The target is the bacterial zinc chelation protein SecC, or possibly one domain of it. Its site is made of helices and loops, with many acidic side chains among hydrophobic patches.

Target sequence: MVKIGRNDPCPCGSGQKYKRCCLPRDEATAAERAAADRAAALVDERSAADAAIHAEDDGLDDASNVVIDLIDAGRLDEAEQAAHDLLERYPQVHDGLERLAMVCAARGDRVRAAEYYRKAADFVHAHADLYDPTMEIYLRRRVTECESPNG

The binder is a 124-residue nanobody with three binding loops, CDR1 to CDR3.

Starting sequence: QVQLVESGGGLVQAGGSLRLSCAASRRPYRILVMAWFRQAPGKEREFVAKIKSYTGKTTYGDSVKGRFTISRDKGKNTVYLQMDSLKPEDTAVYYCAALARLIFSLRGESDTYWGQGTQVTVSS

The predicted pose of the binder on its target:
Amino acid sequence: MVKIGRNDPCPCGSGQKYKRCCLPRDEATAAERAAADRAAALVDERSAADAAIHAEDDGLDDASNVVIDLIDAGRLDEAEQAAHDLLERYPQVHDGLERLAMVCAARGDRVRAAEYYRKAADFVHAHADLYDPTMEIYLRRRVTECESPNG
Amino acid sequence: QVQLVESGGGLVQAGGSLRLSCAASRRPYRILVMAWFRQAPGKEREFVAKIKSYTGKTTYGDSVKGRFTISRDKGKNTVYLQMDSLKPEDTAVYYCAALARLIFSLRGESDTYWGQGTQVTVSS
Repeated sequence: MVKIGRNDPCPCGSGQKYKRCCLPRDEATAAERAAADRAAALVDERSAADAAIHAEDDGLDDASNVVIDLIDAGRLDEAEQAAHDLLERYPQVHDGLERLAMVCAARGDRVRAAEYYRKAADFVHAHADLYDPTMEIYLRRRVTECESPNG
Repeated sequence: QVQLVESGGGLVQAGGSLRLSCAASRRPYRILVMAWFRQAPGKEREFVAKIKSYTGKTTYGDSVKGRFTISRDKGKNTVYLQMDSLKPEDTAVYYCAALARLIFSLRGESDTYWGQGTQVTVSS
């Protein structure tokens, strides 16, 4: 597209010089587009950075959520197997023990649910350098809830 | 929300060394990954290094391998970036980032949190 000079007839057909007709609007539009382009580039940079943090596929969140999905679907045998797989694949975190407790609770086996929640709490206690103390408190509350006489 | 505070930036001569620190709040969040990124003027934000909290596994960007070392303070959510053999090309704002998830969420959903950045300037 040929550049339009400031003193040329305005391309809108008004008969006025470009600078006195559409130029201020066109400059404002160009500035808005430049600002939008910069904003989009900043969003793209953050998206790439998020991908770099996630680039190492550890799969923990997905594997943990699969157990919950199976419990919600009533597929408890599959949920139990997935929880055991979670524990085997990620032995350095409490997640597999907690999911096994949840499967047992969904089966109505409150004794085994309490046992797995206690194992998870003991694991968190032994790894205090990796866990906030509130995690152990939460897990021990789950034990108490499983052991309730009216439950 | 996780709050990240960077420190240790400054001016250093080429060939020199600098150590950055990033302290993270962890309540009520579980920090899964801590990372460093950098952004030079007019350039895209670049991955520098990351460390997984529960394994200690480290990963580095190609431009810093062998010169930079990421480490964490066991027992605290503090991560360090030791920068050796610095070059003028390392001049940038360095950002700390964390992948964290809320402790009480039934589903594991992790979000990324960013610090405000610290300036590193390497003079020739």

All structures and binding effects described here are computed predictions, not laboratory measurements. Each candidate is built on the template, the best design so far. Substitutions are always in the binder, and target residues are identified as such.

## Candidate 1

Problem: What happens to binding if we go with Lys57Tyr and Arg107Leu?

Solution: It is predicted to get far weaker. Lys57 has no steady contact, but Arg107 lies against target Ile68 and forms salt bridges with target Asp69 and Asp72. Leucine cannot pair with acids, a plausible cause, though the candidate cannot be placed reliably enough to check.

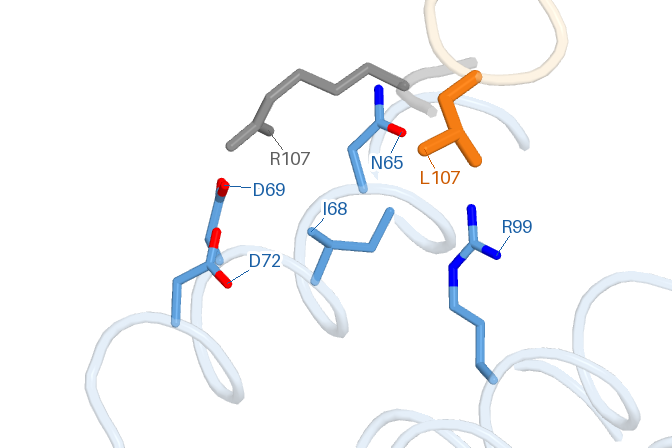
Arg107Leu, old side chain gray and new orange, with target Asn65, Ile68, Asp69, Asp72 and Arg99 in blue. These views use one predicted model apiece and draw its polar contacts as dashes; the text follows the consensus of the predictions, so the two can differ.

## Candidate 2

Problem: What is the predicted effect of Ala97Ile and Gly108Pro?

Solution: Neutral. Ile97 rests on target Ile53, which alanine only grazes, and Pro108 keeps the backbone hydrogen bond to target Asn65. The added packing brings no clear benefit, so the template stays.

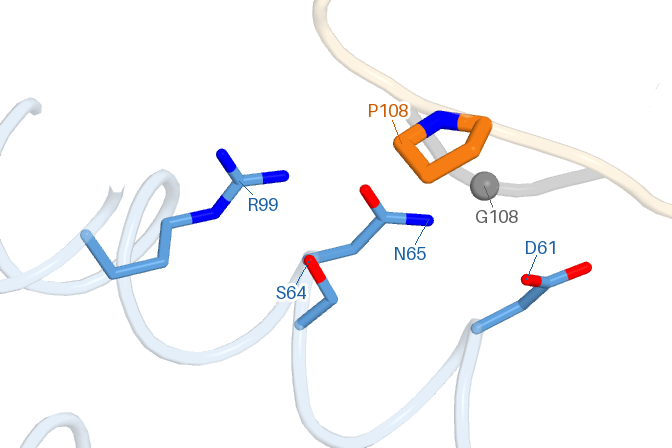
Gly108Pro with target Asp61, Ser64, Asn65 and Arg99.

## Candidate 3

Problem: Assume Arg107Gln and Ser110Asn are introduced. Is binding predicted to drop?

Solution: Yes, steeply, and no reliable pose emerges. Glutamine is polar but lacks the charge that Arg107 offers the target's acids. Ser110 hydrogen-bonds to target Asp61 in the template, so either substitution could contribute.

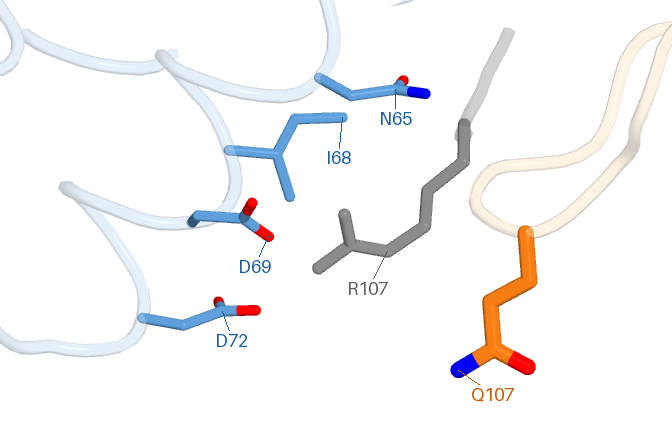
Arg107Gln, laid onto the template's pose, with target Asn65, Ile68, Asp69 and Asp72.

## Candidate 4

Problem: What is the binding verdict on Thr59Ile and Ile103Ser?

Solution: Indifferent, with no real change predicted. Ile59 meets target Glu56 more fully than threonine does, while the small Ser103 gives up contact with target Met135. The gain and loss may offset each other.

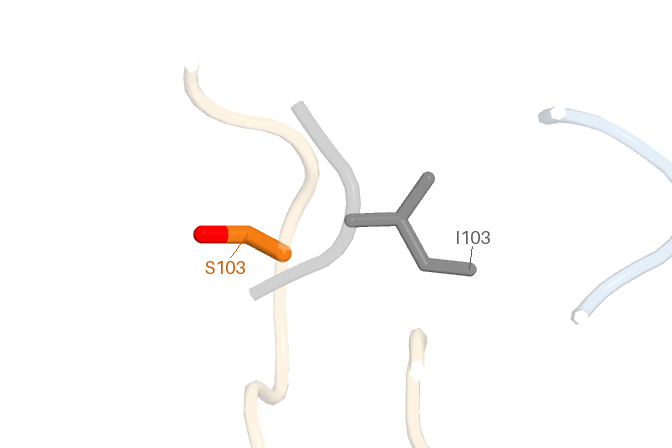
Ile103Ser, with the old binder laid onto the new pose and no target residue near enough to draw.

## Candidate 5

Problem: What happens to binding with Thr112Met?

Solution: Nothing much, in the prediction. Methionine still touches target Asp50 and Ile53, but lacks the hydroxyl for threonine's hydrogen bond to that aspartate. New contacts elsewhere, including a salt bridge from binder Arg30 to target Asp61, may compensate.

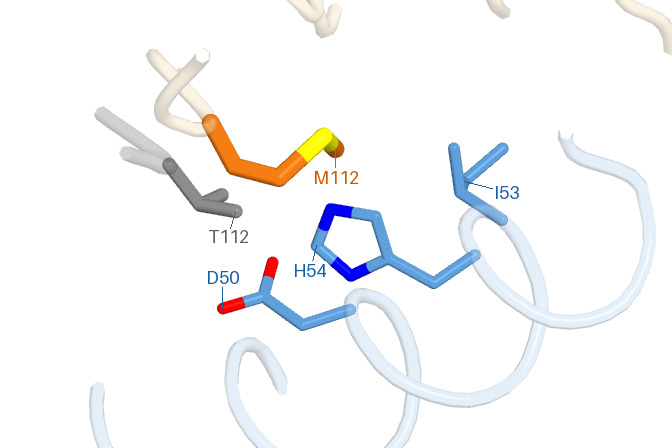
Thr112Met with target Asp50, Ile53 and His54.

## Candidate 6

Problem: How is Pro28Gly expected to affect binding?

Solution: Positively. Proline has no steady contact, and glycine only brushes target Asp132 and Thr134. Nearby, binder Arg27 leaves target Asp132, while binder Arg26 gains a hydrogen bond to the backbone of target Leu130. Replacing rigid proline with flexible glycine probably lets CDR1 settle differently. This becomes the template.

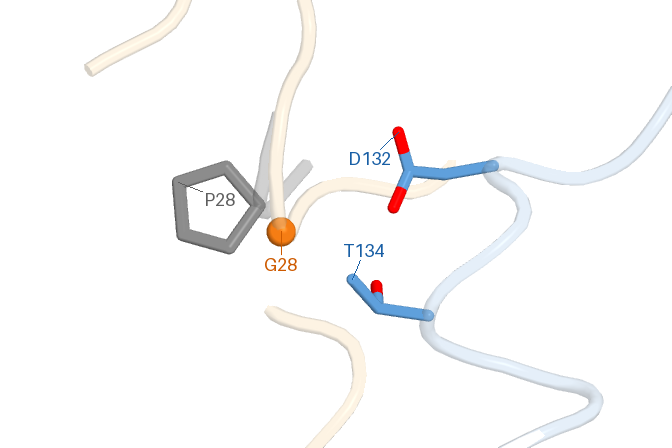
Pro28Gly with target Asp132 and Thr134.

## Candidate 7

Problem: Suppose we introduce Gly28Ala. Does predicted binding drop?

Solution: Yes, it drops. Alanine makes the same faint contacts with target Asp132 and Thr134, while binder Tyr54 loses its packing against target Leu60. Local contacts do not explain the result, but the loop may need a backbone shape that glycine adopts more easily. Gly28 stays.

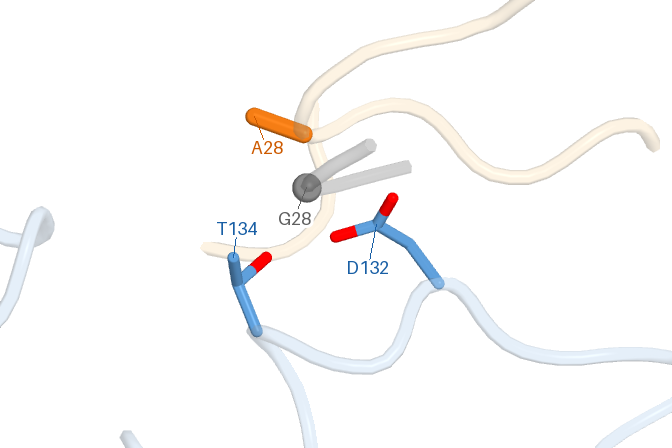
Gly28Ala with target Asp132 and Thr134.

## Candidate 8

Problem: What is the verdict on Tyr54Ile and Leu106Ile?

Solution: Unfavorable, with weaker binding predicted. Tyr54 hydrogen-bonds to target Asp58 and lies against target Leu60 and Val93, whereas isoleucine reaches only target Gln92 and Val93. Binder position 106 skims target Ile68 and Arg99 either way, so the lost tyrosine is the likelier cause, though it is not tested alone.

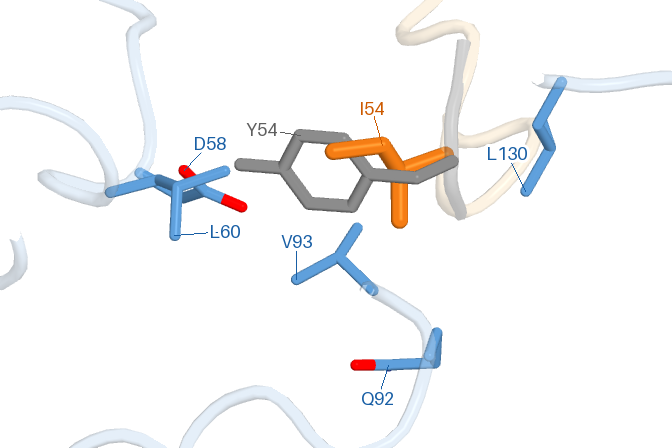
Tyr54Ile with target Asp58, Leu60, Gln92, Val93 and Leu130.

## Candidate 9

Problem: What happens if we go with Ala35Val and Ser53Asp?

Solution: Modelled binding is roughly unchanged. Val35, though larger, touches target Ile53 less than alanine does, and binder position 53 stays at the fringe of target Leu130. Elsewhere, binder Arg30 trades its salt bridge with target Asp95 for contacts with target Leu130 and Tyr131.

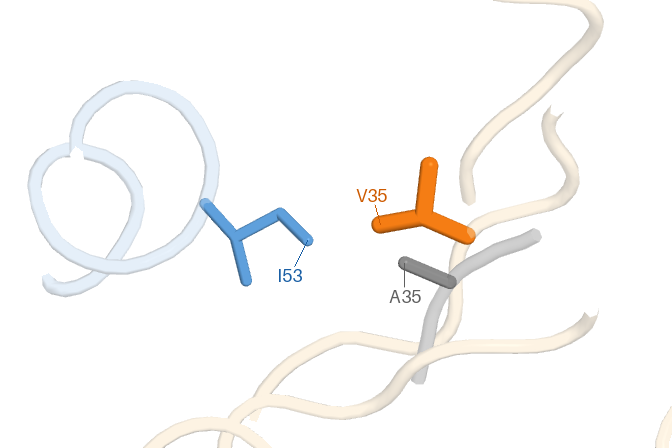
Ala35Val with target Ile53.

## Candidate 10

Problem: What is the computed effect of Ser53Asn and Ala98Val?

Solution: Neutral. Before and after, binder position 53 hardly reaches target Leu130, and binder position 98 hardly reaches target Ile53. These modest changes seem too peripheral to matter.

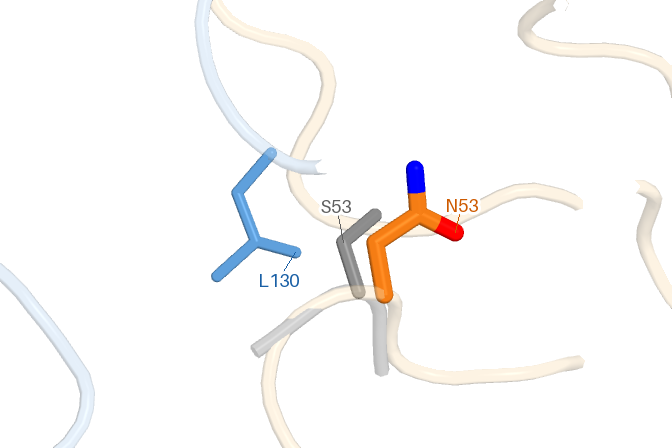
Ser53Asn with target Leu130.

## Candidate 11

Problem: Assume Val33Ala and Ser110Arg are introduced. Is binding predicted to fall?

Solution: No, it is predicted to stay level. Arg110 replaces a hydrogen bond to target Asp61 with salt bridges to target Asp57 and Asp61. However, Ala33 no longer reaches target Ile53, and binder Tyr54 and Gly108 lose hydrogen bonds, perhaps cancelling the benefit of charge pairing.

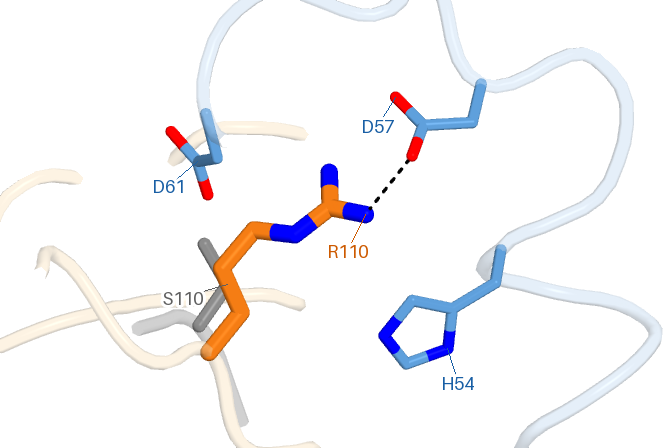
Ser110Arg with target His54, Asp57 and Asp61.

## Candidate 12

Problem: What is the binding verdict on Gly28Leu and Arg107Asp?

Solution: Very unfavorable, with far weaker predicted binding and no trustworthy pose. Asp107 would put a negative charge beside target Asp69 and Asp72, the partners of the old arginine. Leu28 also removes the flexible glycine, so both may do harm.

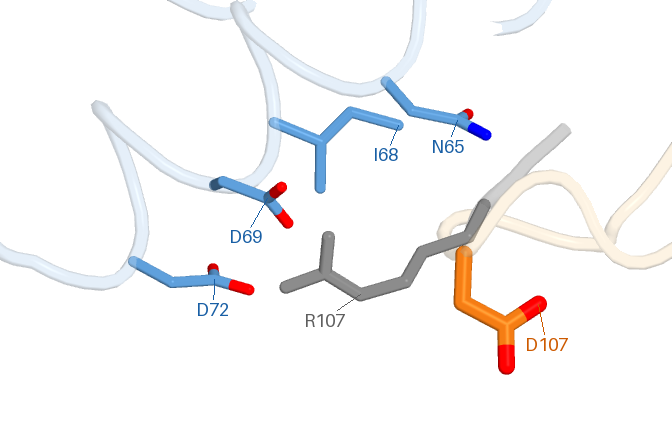
Arg107Asp with target Asn65, Ile68, Asp69 and Asp72.

## Candidate 13

Problem: What happens to binding with Arg30Phe and Lys52Ile?

Solution: It is predicted to improve. Phe30 exchanges a salt bridge with target Asp95 for packing against target Val93, His94 and Tyr131. Ile52 gives up lysine's hydrogen bond to the backbone of target Glu56 and its salt bridge with target Asp58, which it now only grazes. The aromatic ring's fit may outweigh these polar losses, but neither substitution is isolated. Both enter the template.

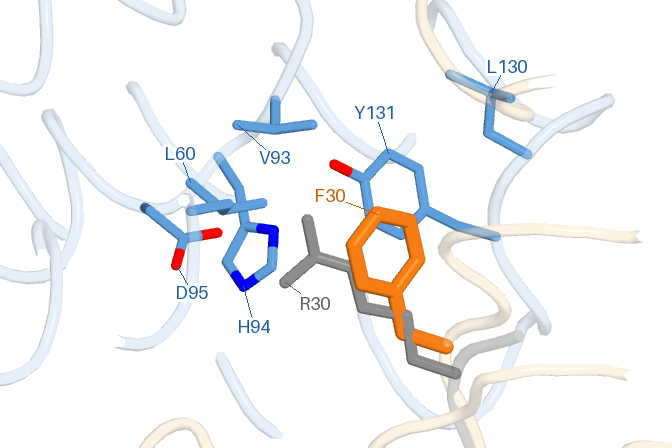
Arg30Phe with target Val93, His94, Asp95 and Tyr131 among the surrounding residues.

## Candidate 14

Problem: What is the predicted effect of Ser53Leu and Thr59Arg?

Solution: Positive. Thr59 has no steady contact in this template, whereas the long, positive arginine forms a salt bridge with target Glu56. Leu53, like serine, only brushes target Leu130. The new charge pair is the more evident explanation, though unproven, and both substitutions carry forward.

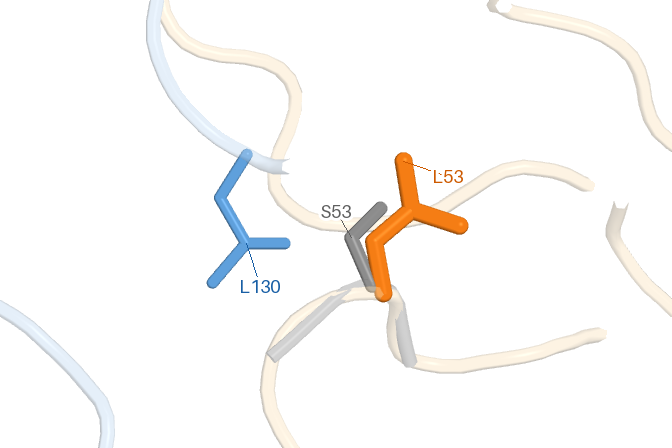
Ser53Leu with target Leu130.

## Candidate 15

Problem: Suppose Leu32Lys is introduced. Is binding expected to drop?

Solution: No, it is expected to hold steady. Lysine keeps leucine's contact with target Leu60 and adds salt bridges with target Asp57 and Asp61. The cost of stripping water from these charges may absorb the gain. The template keeps Leu32.

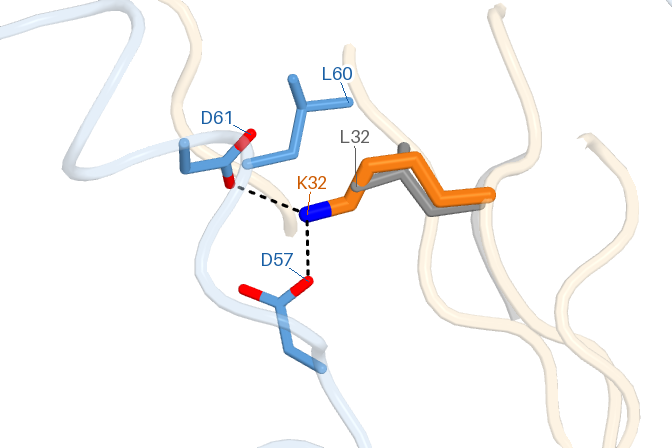
Leu32Lys with target Asp57, Leu60 and Asp61.

## Candidate 16

Problem: What is the verdict on Leu32Asn?

Solution: Indifferent, with predicted binding about the same. Asparagine swaps packing against target Leu60 for a hydrogen bond to target Asp61, apparently an even trade where hydrophobic and acidic surfaces meet.

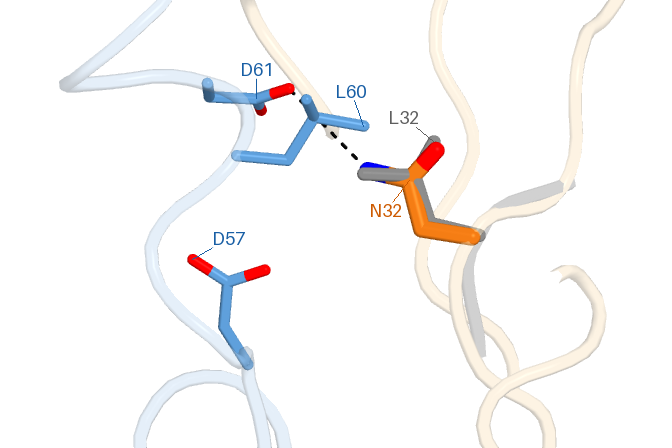
Leu32Asn with target Asp57, Leu60 and Asp61.

## Candidate 17

Problem: What happens if we combine Leu32Lys with Phe104Gly?

Solution: Predicted binding improves. Lys32 again pairs with target Asp57 and Asp61, while Gly104 loses most of the ring's contact with target Tyr138. Binder Arg26 gains hydrogen bonds to the backbone of target Ala128 and Tyr131, and binder Phe30 reaches target Leu130. Since Leu32Lys alone is neutral, Phe104Gly appears to make the difference, at least alongside lysine, perhaps by letting the binder reseat. Both join the template.

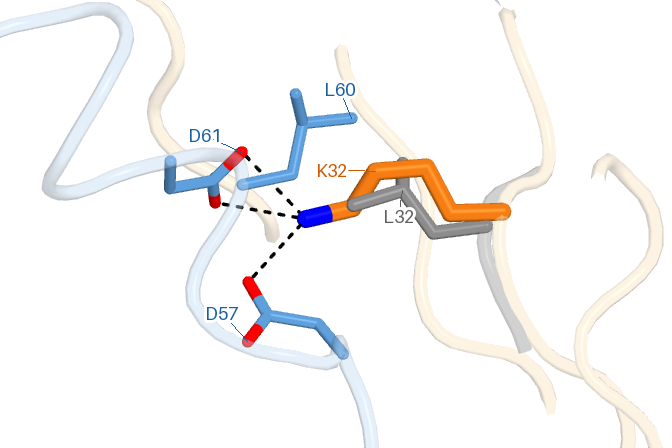
Leu32Lys with target Asp57, Leu60 and Asp61.

## Candidate 18

Problem: Briefly, what is the predicted effect of Tyr54Ile and Ala97Val?

Solution: Strongly negative. Tyr54 spans target Leu60, Gln92, Val93 and Leu130, and isoleucine retains only the valine contact. Binder Gly28 and Lys50 also lose hydrogen bonds, although Val97 gains packing against target Ile53. As in candidate 8, the missing ring is the likely but unisolated cause. The template stays.

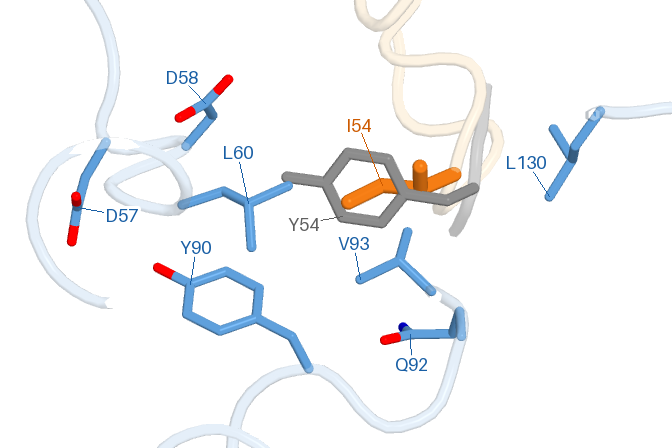
Tyr54Ile with target Leu60, Gln92, Val93 and Leu130 among the surrounding residues.

## What the target wants

The best design is candidate 17, predicted to bind far better than the start, with a confidently modelled interface. It carries Pro28Gly, Arg30Phe, Leu32Lys, Lys52Ile, Ser53Leu, Thr59Arg and Phe104Gly.

Final sequence: QVQLVESGGGLVQAGGSLRLSCAASRRGYFIKVMAWFRQAPGKEREFVAKIILYTGKTRYGDSVKGRFTISRDKGKNTVYLQMDSLKPEDTAVYYCAALARLIGSLRGESDTYWGQGTQVTVSS

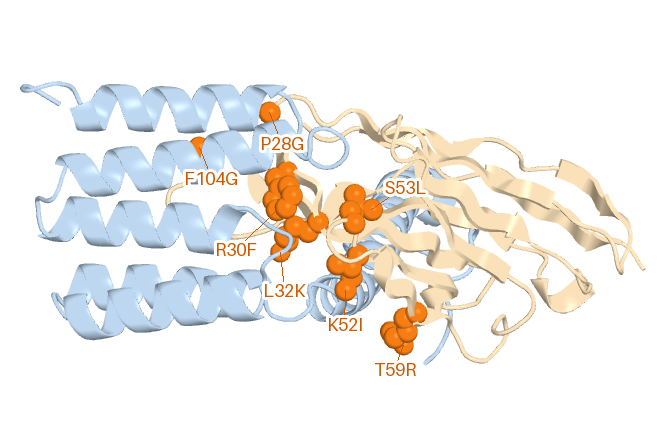
The final complex, with the target pale blue, the binder pale orange and side chains that differ from the start as orange spheres.

The predictions favor positive binder side chains facing the target's acids: Arg107 at target Asp69, Arg59 and Lys50 at target Glu56, Lys32 at target Asp57 and Asp61, and the never-varied Arg101 at target Asp61 and Asp95. Extra salt bridges do not guarantee a gain, however, as Leu32Lys alone shows.

They also favor aromatic rings at binder positions 30 and 54. In the final complex, Phe30 lies against target His94, Leu130, Tyr131 and Met135, while Tyr54 covers the patch around target Leu60 and Val93. Glycine suits binder position 28, where the backbone ends up hydrogen-bonded to target Asp132 and Thr134, and binder position 104 when Lys32 is present.

The changes to avoid are replacements of binder Arg107, Tyr54 or Gly28. Every candidate that makes one is predicted to bind worse, although only the glycine is tested alone. Candidates with extra bulk at binder positions 35, 97, 98 or 112, around target Ile53, show no predicted gain.